# Swap by swap: a minibinder for a Pedobacter RNA-binding protein

The starting design is a helical minibinder of 94 residues that lays its first and third helices against its target, an RNP-1 like RNA-binding protein from Pedobacter.

Target sequence: MSIKLFVAGLPHNMTEIELLELFSNHVLVHELNIVKEGTRSLCYGFVQVQNQAFAQRAIDALNGKLIDNRKLVVRLANEKNPARTY

Starting design: SELYEELIREIFRLARRFSKIARIGLSKKTKEIFEKEKEEIFEEFIRIKEEILEKAESEEEKKEIEELAKSGAIQLGLFAKLIAEKLEEFLKNQ

Co-folded model of the target and the binder:
């Protein structure tokens, strides 16, 4: 039902609230997390959205965007199913 | 539909009200602002949803709007949850 996105290239100090703000300008977010080792961000995480249309909206709007001079990566978490992309 | 896009825009607008609270910083004053604003945001969301549903002309359009509203409520709830968690953590460490 919901679609999971892999997100990487996050600034090391980005909070989950800030990640939510970033995505919520483009799509409706159902869940998210930033992967951490202890208190240290590993600079990647996951964002869940309602459906494939919202997932594609997020990718179109955010993948490759420069944040603090780093390229944001936004893609489907399970890329082994390409038939669902188009 | 125009109603579907209108609801999306209103949900984004309400999410930005939470974003403003998150940007104030962590404090006892922010907690007071958050609790009041949270109540107002969800009341406004319900009012907007009901107004848009009244304009819907078919059962299909109503179902579409209701499904979108469910998704919008989840996002607004996620904002509220994350802000509340940060405020609770801050206040316990005072």
């Amino acid at each position: 039902m919901s679609i999971k996105l892999f997100v990487a290239g996050l600034p090391h100090n980005m909070t989950e609230i800030e990640l939510l703000e970033l995505f919520s300008n483009h799509v409706l977010v159902h869940e998210l997390n930033i992967v951490k080792e202890g208190t240290r961000s590993l600079c990647y995480g996951f964002v869940q959205v309602q459906n494939q249309a919202f997932a594609q909206r997020a990718i179109d709007a955010l993948n490759g965007k420069l944040i603090d001079n780093r390229k944001l990566v936004v893609r489907l978490a399970n890329e082994k199913n390409p038939a669902r992309t188009y | 539909s125009e109603l579907y896009e209108e609801l999306i825009r209103e949900i984004f607008r309400l999410a930005r009200r939470f974003s403003k609270i998150a940007r104030i910083g962590l404090s006892k004053k922010t907690k007071e602002i958050f609790e009041k604003e949270k109540e107002e945001i969800f009341e406004e969301f319900i009012r907007i949803k009901e107004e848009i549903l009244e304009k819907a002309e078919s059962e299909e359009e109503k179902k579409e709007i209701e499904e979108l509203a469910k998704s919008g409520a989840i996002q607004l709830g996620l904002f509220a949850k994350l802000i509340a968690e940060k405020l609770e953590e801050f206040l316990k460490n005072q």

The binder's L78, F79 and L82 gather around L20 on a target helix, while its I11, F12 and L68 surround L28 in the following target loop. Binder R23 forms a salt bridge with target E21, and binder Q75 hydrogen-bonds to the backbone of target V29.

All structures and outcomes here come from a structural model, so they are plausible predictions that remain untested. Each round alters the best design so far, the incumbent, and every swap is in the binder.

## Round 1: I74A

What happens when I74, which rests against target H30, shrinks to alanine? Computed binding holds steady. Alanine still reaches H30, suggesting that the extra bulk of isoleucine adds little.

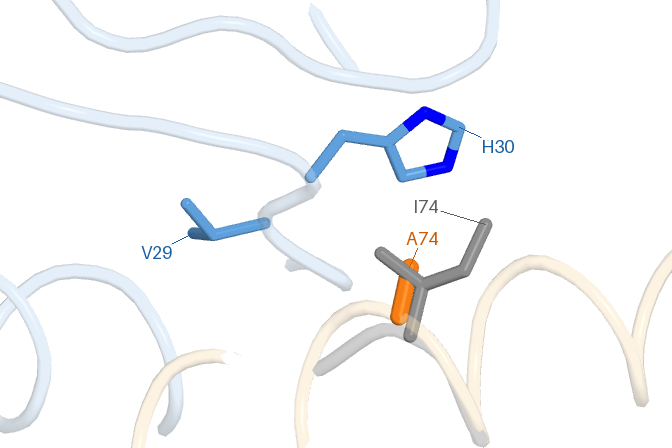
I74A beside target V29 and H30, with the old side chain in gray, the new one in orange and target residues in blue. In every panel, a dashed line is a polar contact in that particular model; the text counts only contacts that most of the models share.

## Round 2: I74N

And if the same isoleucine beside target H30 becomes asparagine? Computed binding goes down. N74 only grazes target V29 and H30, and binder S71 stops packing against H30. Since alanine is tolerated, polarity is a likelier cause than lost bulk.

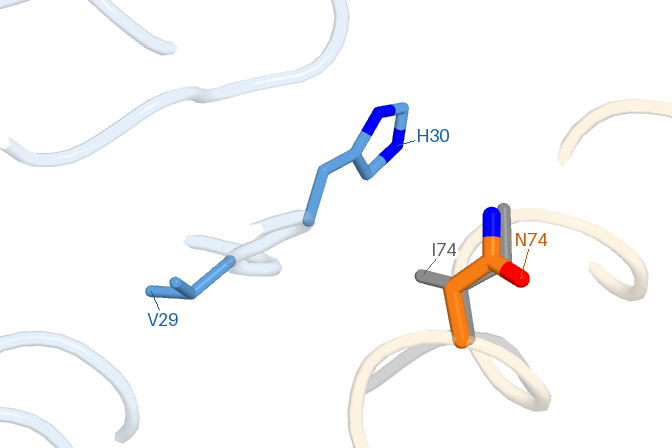
I74N with target V29 and H30.

## Round 3: L68R

L68 leans on target L28, so how does arginine fare there? It makes a far poorer predicted binder. R68 leaves L28 to meet target F54 and hydrogen-bond to target Q50. Those contacts probably cannot repay the cost of putting a charge in a hydrophobic patch.

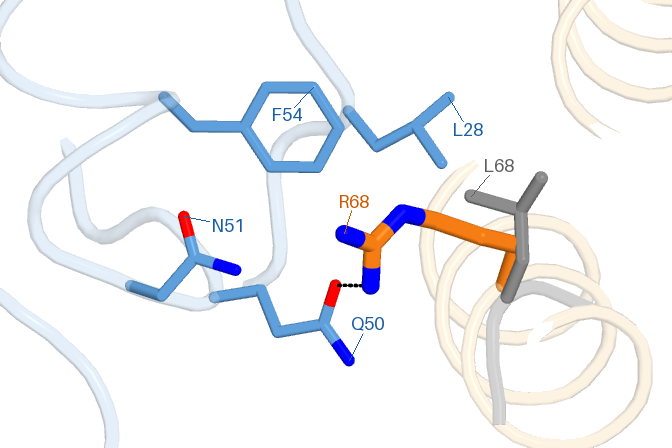
L68R among target L28, Q50, N51 and F54.

## Round 4: L78Y

What does tyrosine do in place of L78, which touches target L20 and E31? The modelled interface deteriorates sharply. Y78 adds contacts with target H30 and L32, including a hydrogen bond to the L32 backbone, but binder S19, S71 and Q75 each give up an interaction. The large ring may nudge the helices out of position.

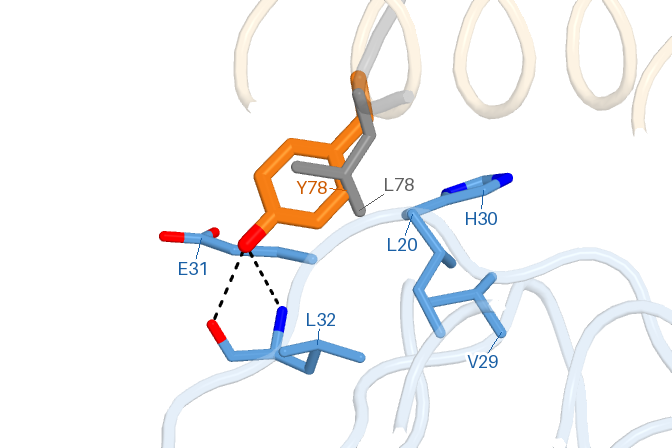
L78Y with target L20 and V29 through L32.

## Round 5: A22I and E67H

A22 hardly reaches target I17 and E21, and E67 skims target Q50. What if they become isoleucine and histidine? Predicted binding stays about level, and the incumbent remains. I22 now meets I17 and H67 hydrogen-bonds to Q50, but these additions may be too peripheral to matter.

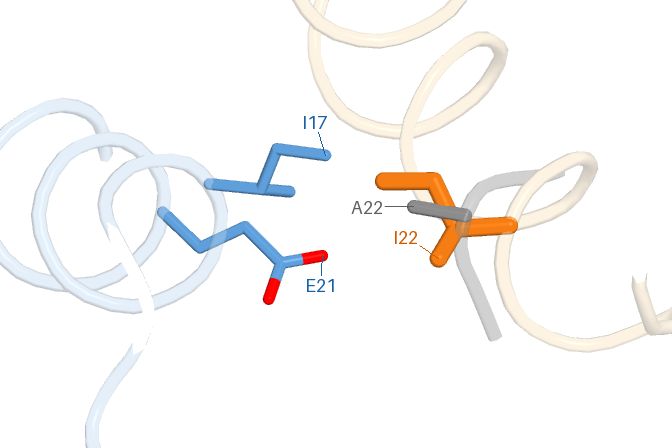
A22I near target I17 and E21.

## Round 6: F79L

F79 lies across target L20, E21 and S24. Can leucine stand in? Computed binding goes down steeply. Leucine retains only L20, and binder Q75 loses touch with target S24. Hydrophobicity alone seems insufficient without the reach of the ring.

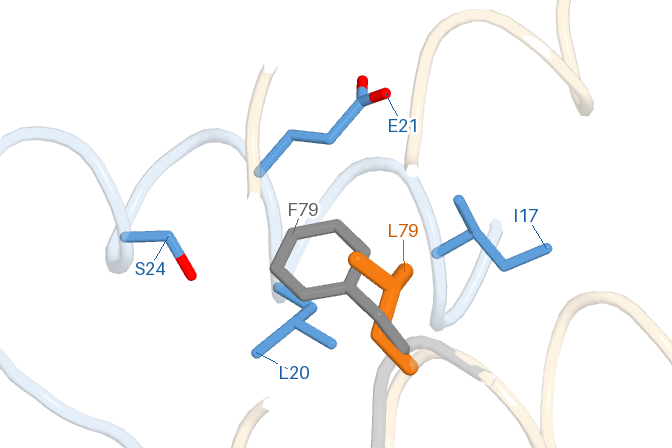
F79L facing target I17, L20, E21 and S24.

## Round 7: E67D and F79R

What about aspartate for E67, at the fringe of target Q50, together with arginine for F79, over target L20, E21 and S24? The pair is predicted to be very harmful. The binder cannot be placed reliably, so there are no contacts to read. A charge beside hydrophobic L20 is a plausible cause, though neither swap is tested alone.

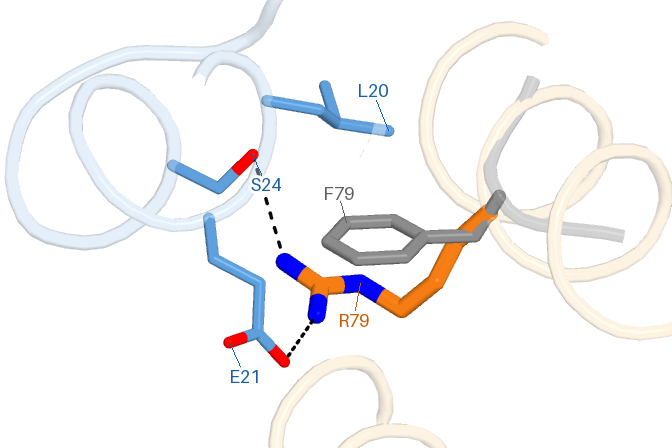
F79R with target L20, E21 and S24.

## Round 8: F79H

Can histidine's ring cover target L20, E21 and S24 as F79 does? This variant is a much poorer predicted binder. Like leucine, histidine holds only L20, and binder Q75 again parts from S24. The ring is probably too small or too polar.

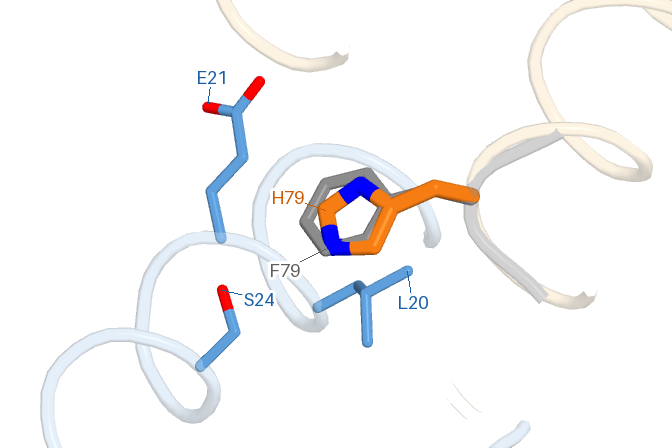
F79H against target L20, E21 and S24.

## Round 9: S19A

S19 hydrogen-bonds to target E21. What follows when alanine removes its hydroxyl? The swap is predicted to be harmless, though it is not kept. A19 still touches E21, and the lost bond may be worth little because water can replace it.

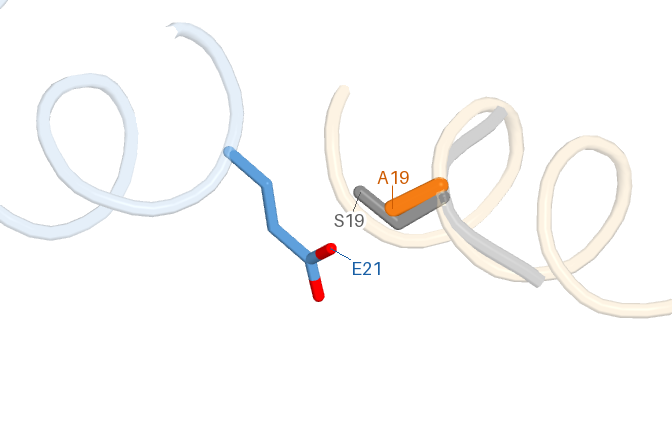
S19A next to target E21.

## Round 10: A15S

A15 has no lasting contact with the target. What does serine change? Computed binding goes up, and A15S joins the incumbent. S15 just brushes target S24, while binder S71 gains contact with target L28. That gain also appears in rounds with no benefit, so the contacts do not explain this result.

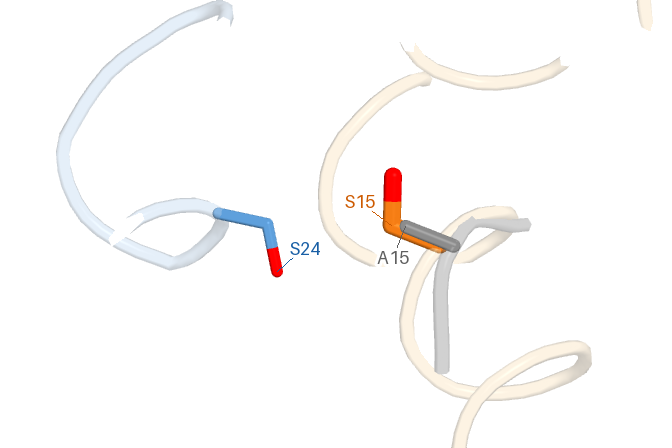
A15S near target S24.

## Round 11: S19A and E40K

How does the new incumbent take alanine at S19, which touches target E21, plus lysine at E40, off the interface in the second helix? Computed binding hardly moves, and neither swap carries forward. A19 stays against E21 and K40 finds no steady partner, consistent with minor roles for both.

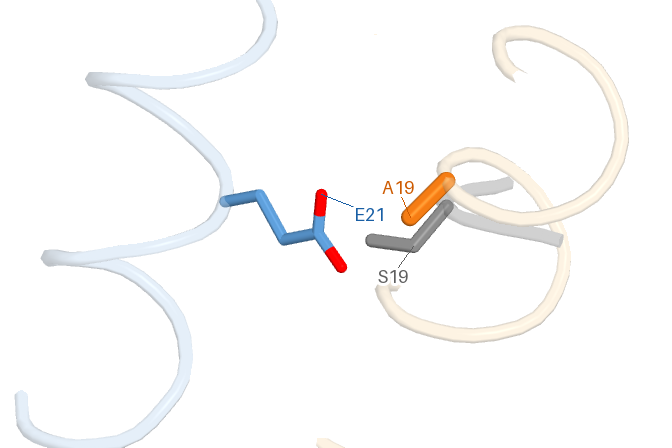
S19A and target E21.

## Round 12: F79I

Does isoleucine suit the place where F79 spans target L20, E21 and S24? The modelled interface deteriorates. I79 contacts L20 alone, again suggesting that a smaller side chain cannot match the broad face of phenylalanine.

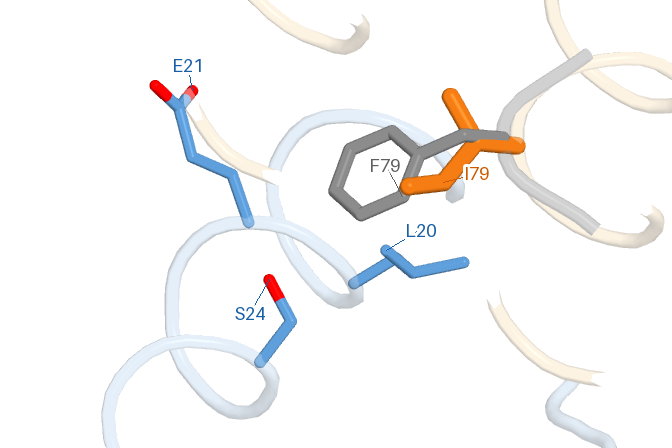
F79I opposite target L20, E21 and S24.

## Round 13: F12E and S15Y

F12 lines the target from S24 through L28, and S15 grazes target S24. What comes of making them glutamate and tyrosine? Computed binding goes down a long way. Y15 settles against S24 and hydrogen-bonds to its backbone, but E12 has no stable contact and binder I11 lets go of target L28. Losing the aromatic cover over the loop is a likely cause, although the tyrosine may share the blame.

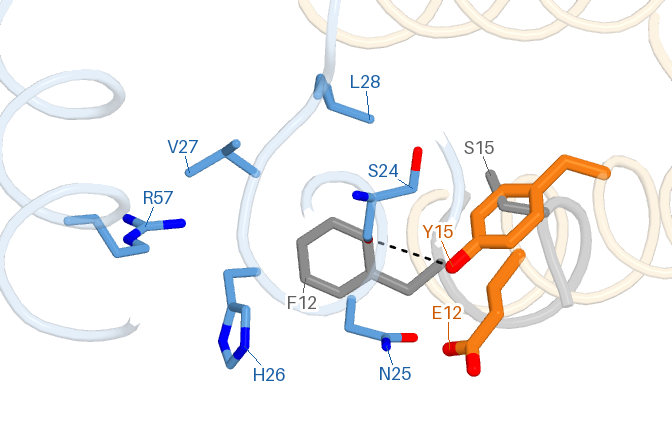
F12E and S15Y with target S24 through L28 and R57.

## Round 14: L78F

How does phenylalanine compare with L78 against target L20 and E31? It is predicted to be very harmful, even though F78 keeps those partners and adds target V29 and L32. Tyrosine behaves similarly, which points to ring size or shape rather than the hydroxyl.

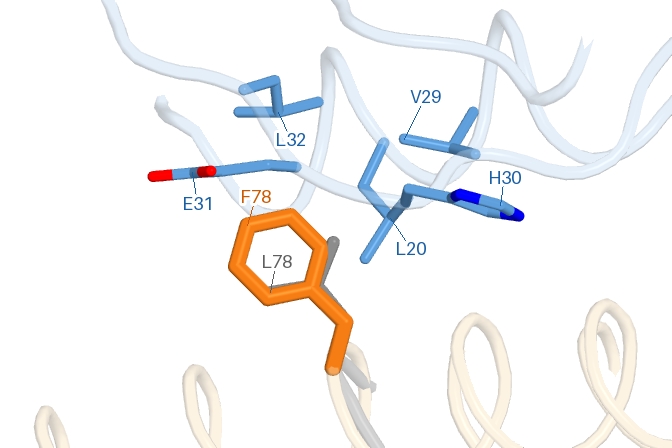
L78F beside target L20 and V29 through L32.

## Round 15: L82N

In the incumbent, L82 sits against target E16 and I17. What does asparagine do here? The result is a poorer predicted binder. N82 keeps only I17, and binder L78 shifts from target E31 to V29. A polar amide is probably a worse match for the hydrocarbon side chain of I17.

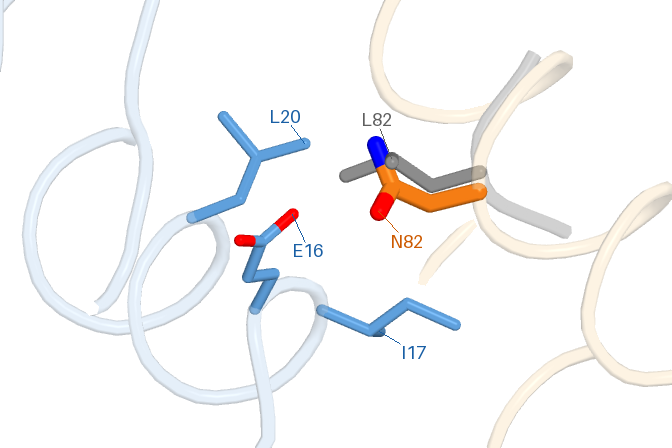
L82N with target E16, I17 and L20.

## Round 16: I8L and S71G

I8 lightly brushes target F54 and R57, while S71 touches target L28 and H30 and hydrogen-bonds to H30 and Q50. What happens with leucine at 8 and glycine at 71? The modelled interface improves, and both swaps enter the incumbent.

L8 nestles against target L28 and F54, although binder F12 loses its L28 contact. The backbones of binder G71 and E67 hydrogen-bond to target Q50. Leucine's different branching may fit the patch better, and glycine may let Q50 approach the helix, but the credit cannot be divided.

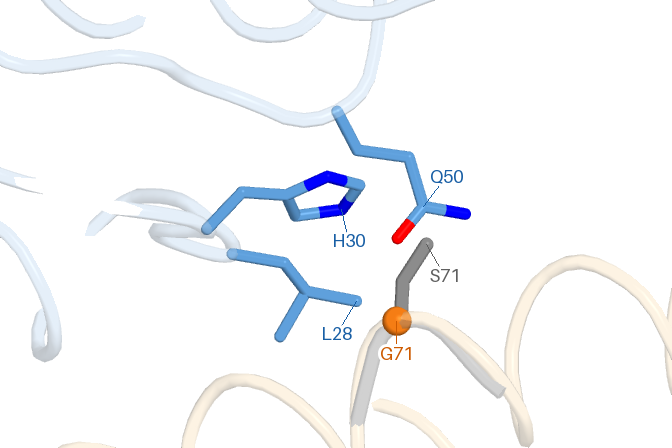
S71G among target L28, H30 and Q50.

## Round 17: S19A and K86R

What if S19, hydrogen-bonded to target E21, becomes alanine while K86, resting on target I17, becomes arginine? Predicted binding is essentially unchanged, so the incumbent stands. A19 touches E21 without the bond, and R86 scarcely reaches I17. Neither original interaction appears essential.

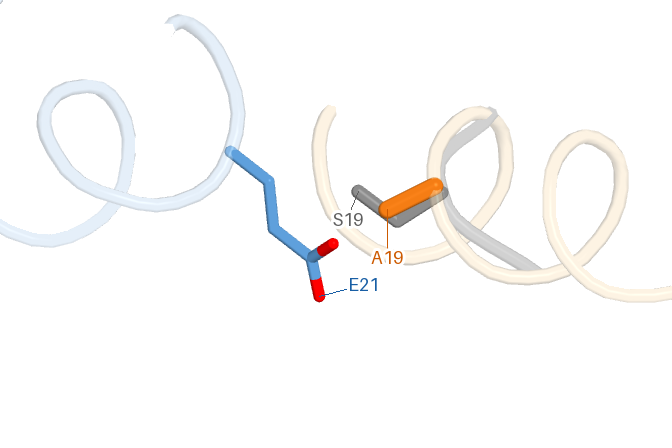
S19A alongside target E21.

## Round 18: F79H

With A15S, I8L and S71G in place, can histidine replace F79 over target L20, E21 and S24? Computed binding goes down. H79 again keeps only L20, and binder G71 loses its bond to target Q50. The preference for phenylalanine seems to survive the changes elsewhere.

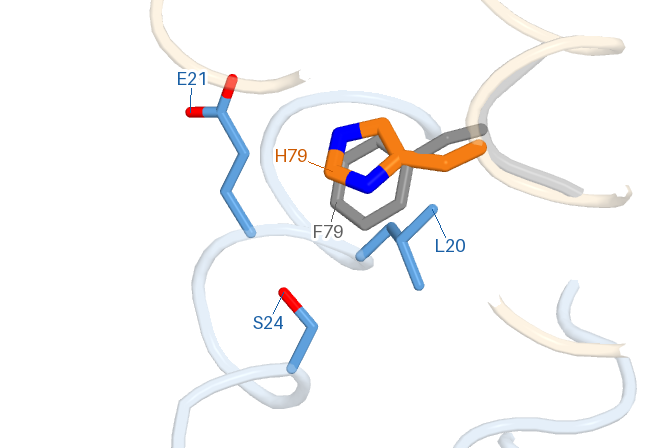
F79H with target L20, E21 and S24.

## The design with I8L, A15S and S71G

The best design overall carries these three swaps. It is a better predicted binder than the start, and its interface is modelled with confidence.

Final sequence: SELYEELLREIFRLSRRFSKIARIGLSKKTKEIFEKEKEEIFEEFIRIKEEILEKAESEEEKKEIEELAKGGAIQLGLFAKLIAEKLEEFLKNQ

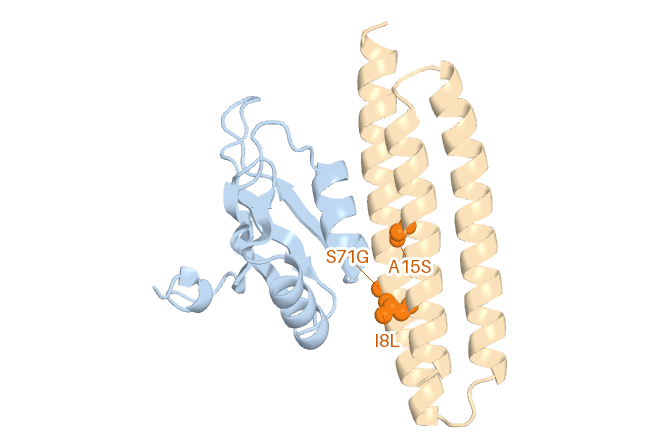
The whole final complex, with the target in pale blue, the binder in pale orange and side chains that differ from the start as orange spheres.

## What this target wants from a binder

The predictions favor well-fitted hydrophobic side chains on two target patches. Around target L20, they favor phenylalanine at binder position 79 and leucines at 78 and 82. Around target L28 and its loop, they favor keeping binder L68 and probably F12, with L8 and G71 as a pair. Serine is preferred to alanine at binder position 15, for unclear reasons. Binder I11, R23 and Q75 also contact the target, but their importance is untested.

There is more freedom at binder positions 19 and 74, which accept alanine, and paired swaps involving 22, 40, 67 and 86 can leave computed binding level.

The predictions argue against aromatic rings at binder position 78, smaller or more polar residues at 79, asparagine at 74 or 82, arginine at 68, and F12E combined with S15Y. Extra contacts alone are a poor guide: both aromatic swaps at 78 touch more of the target, yet computed binding falls sharply.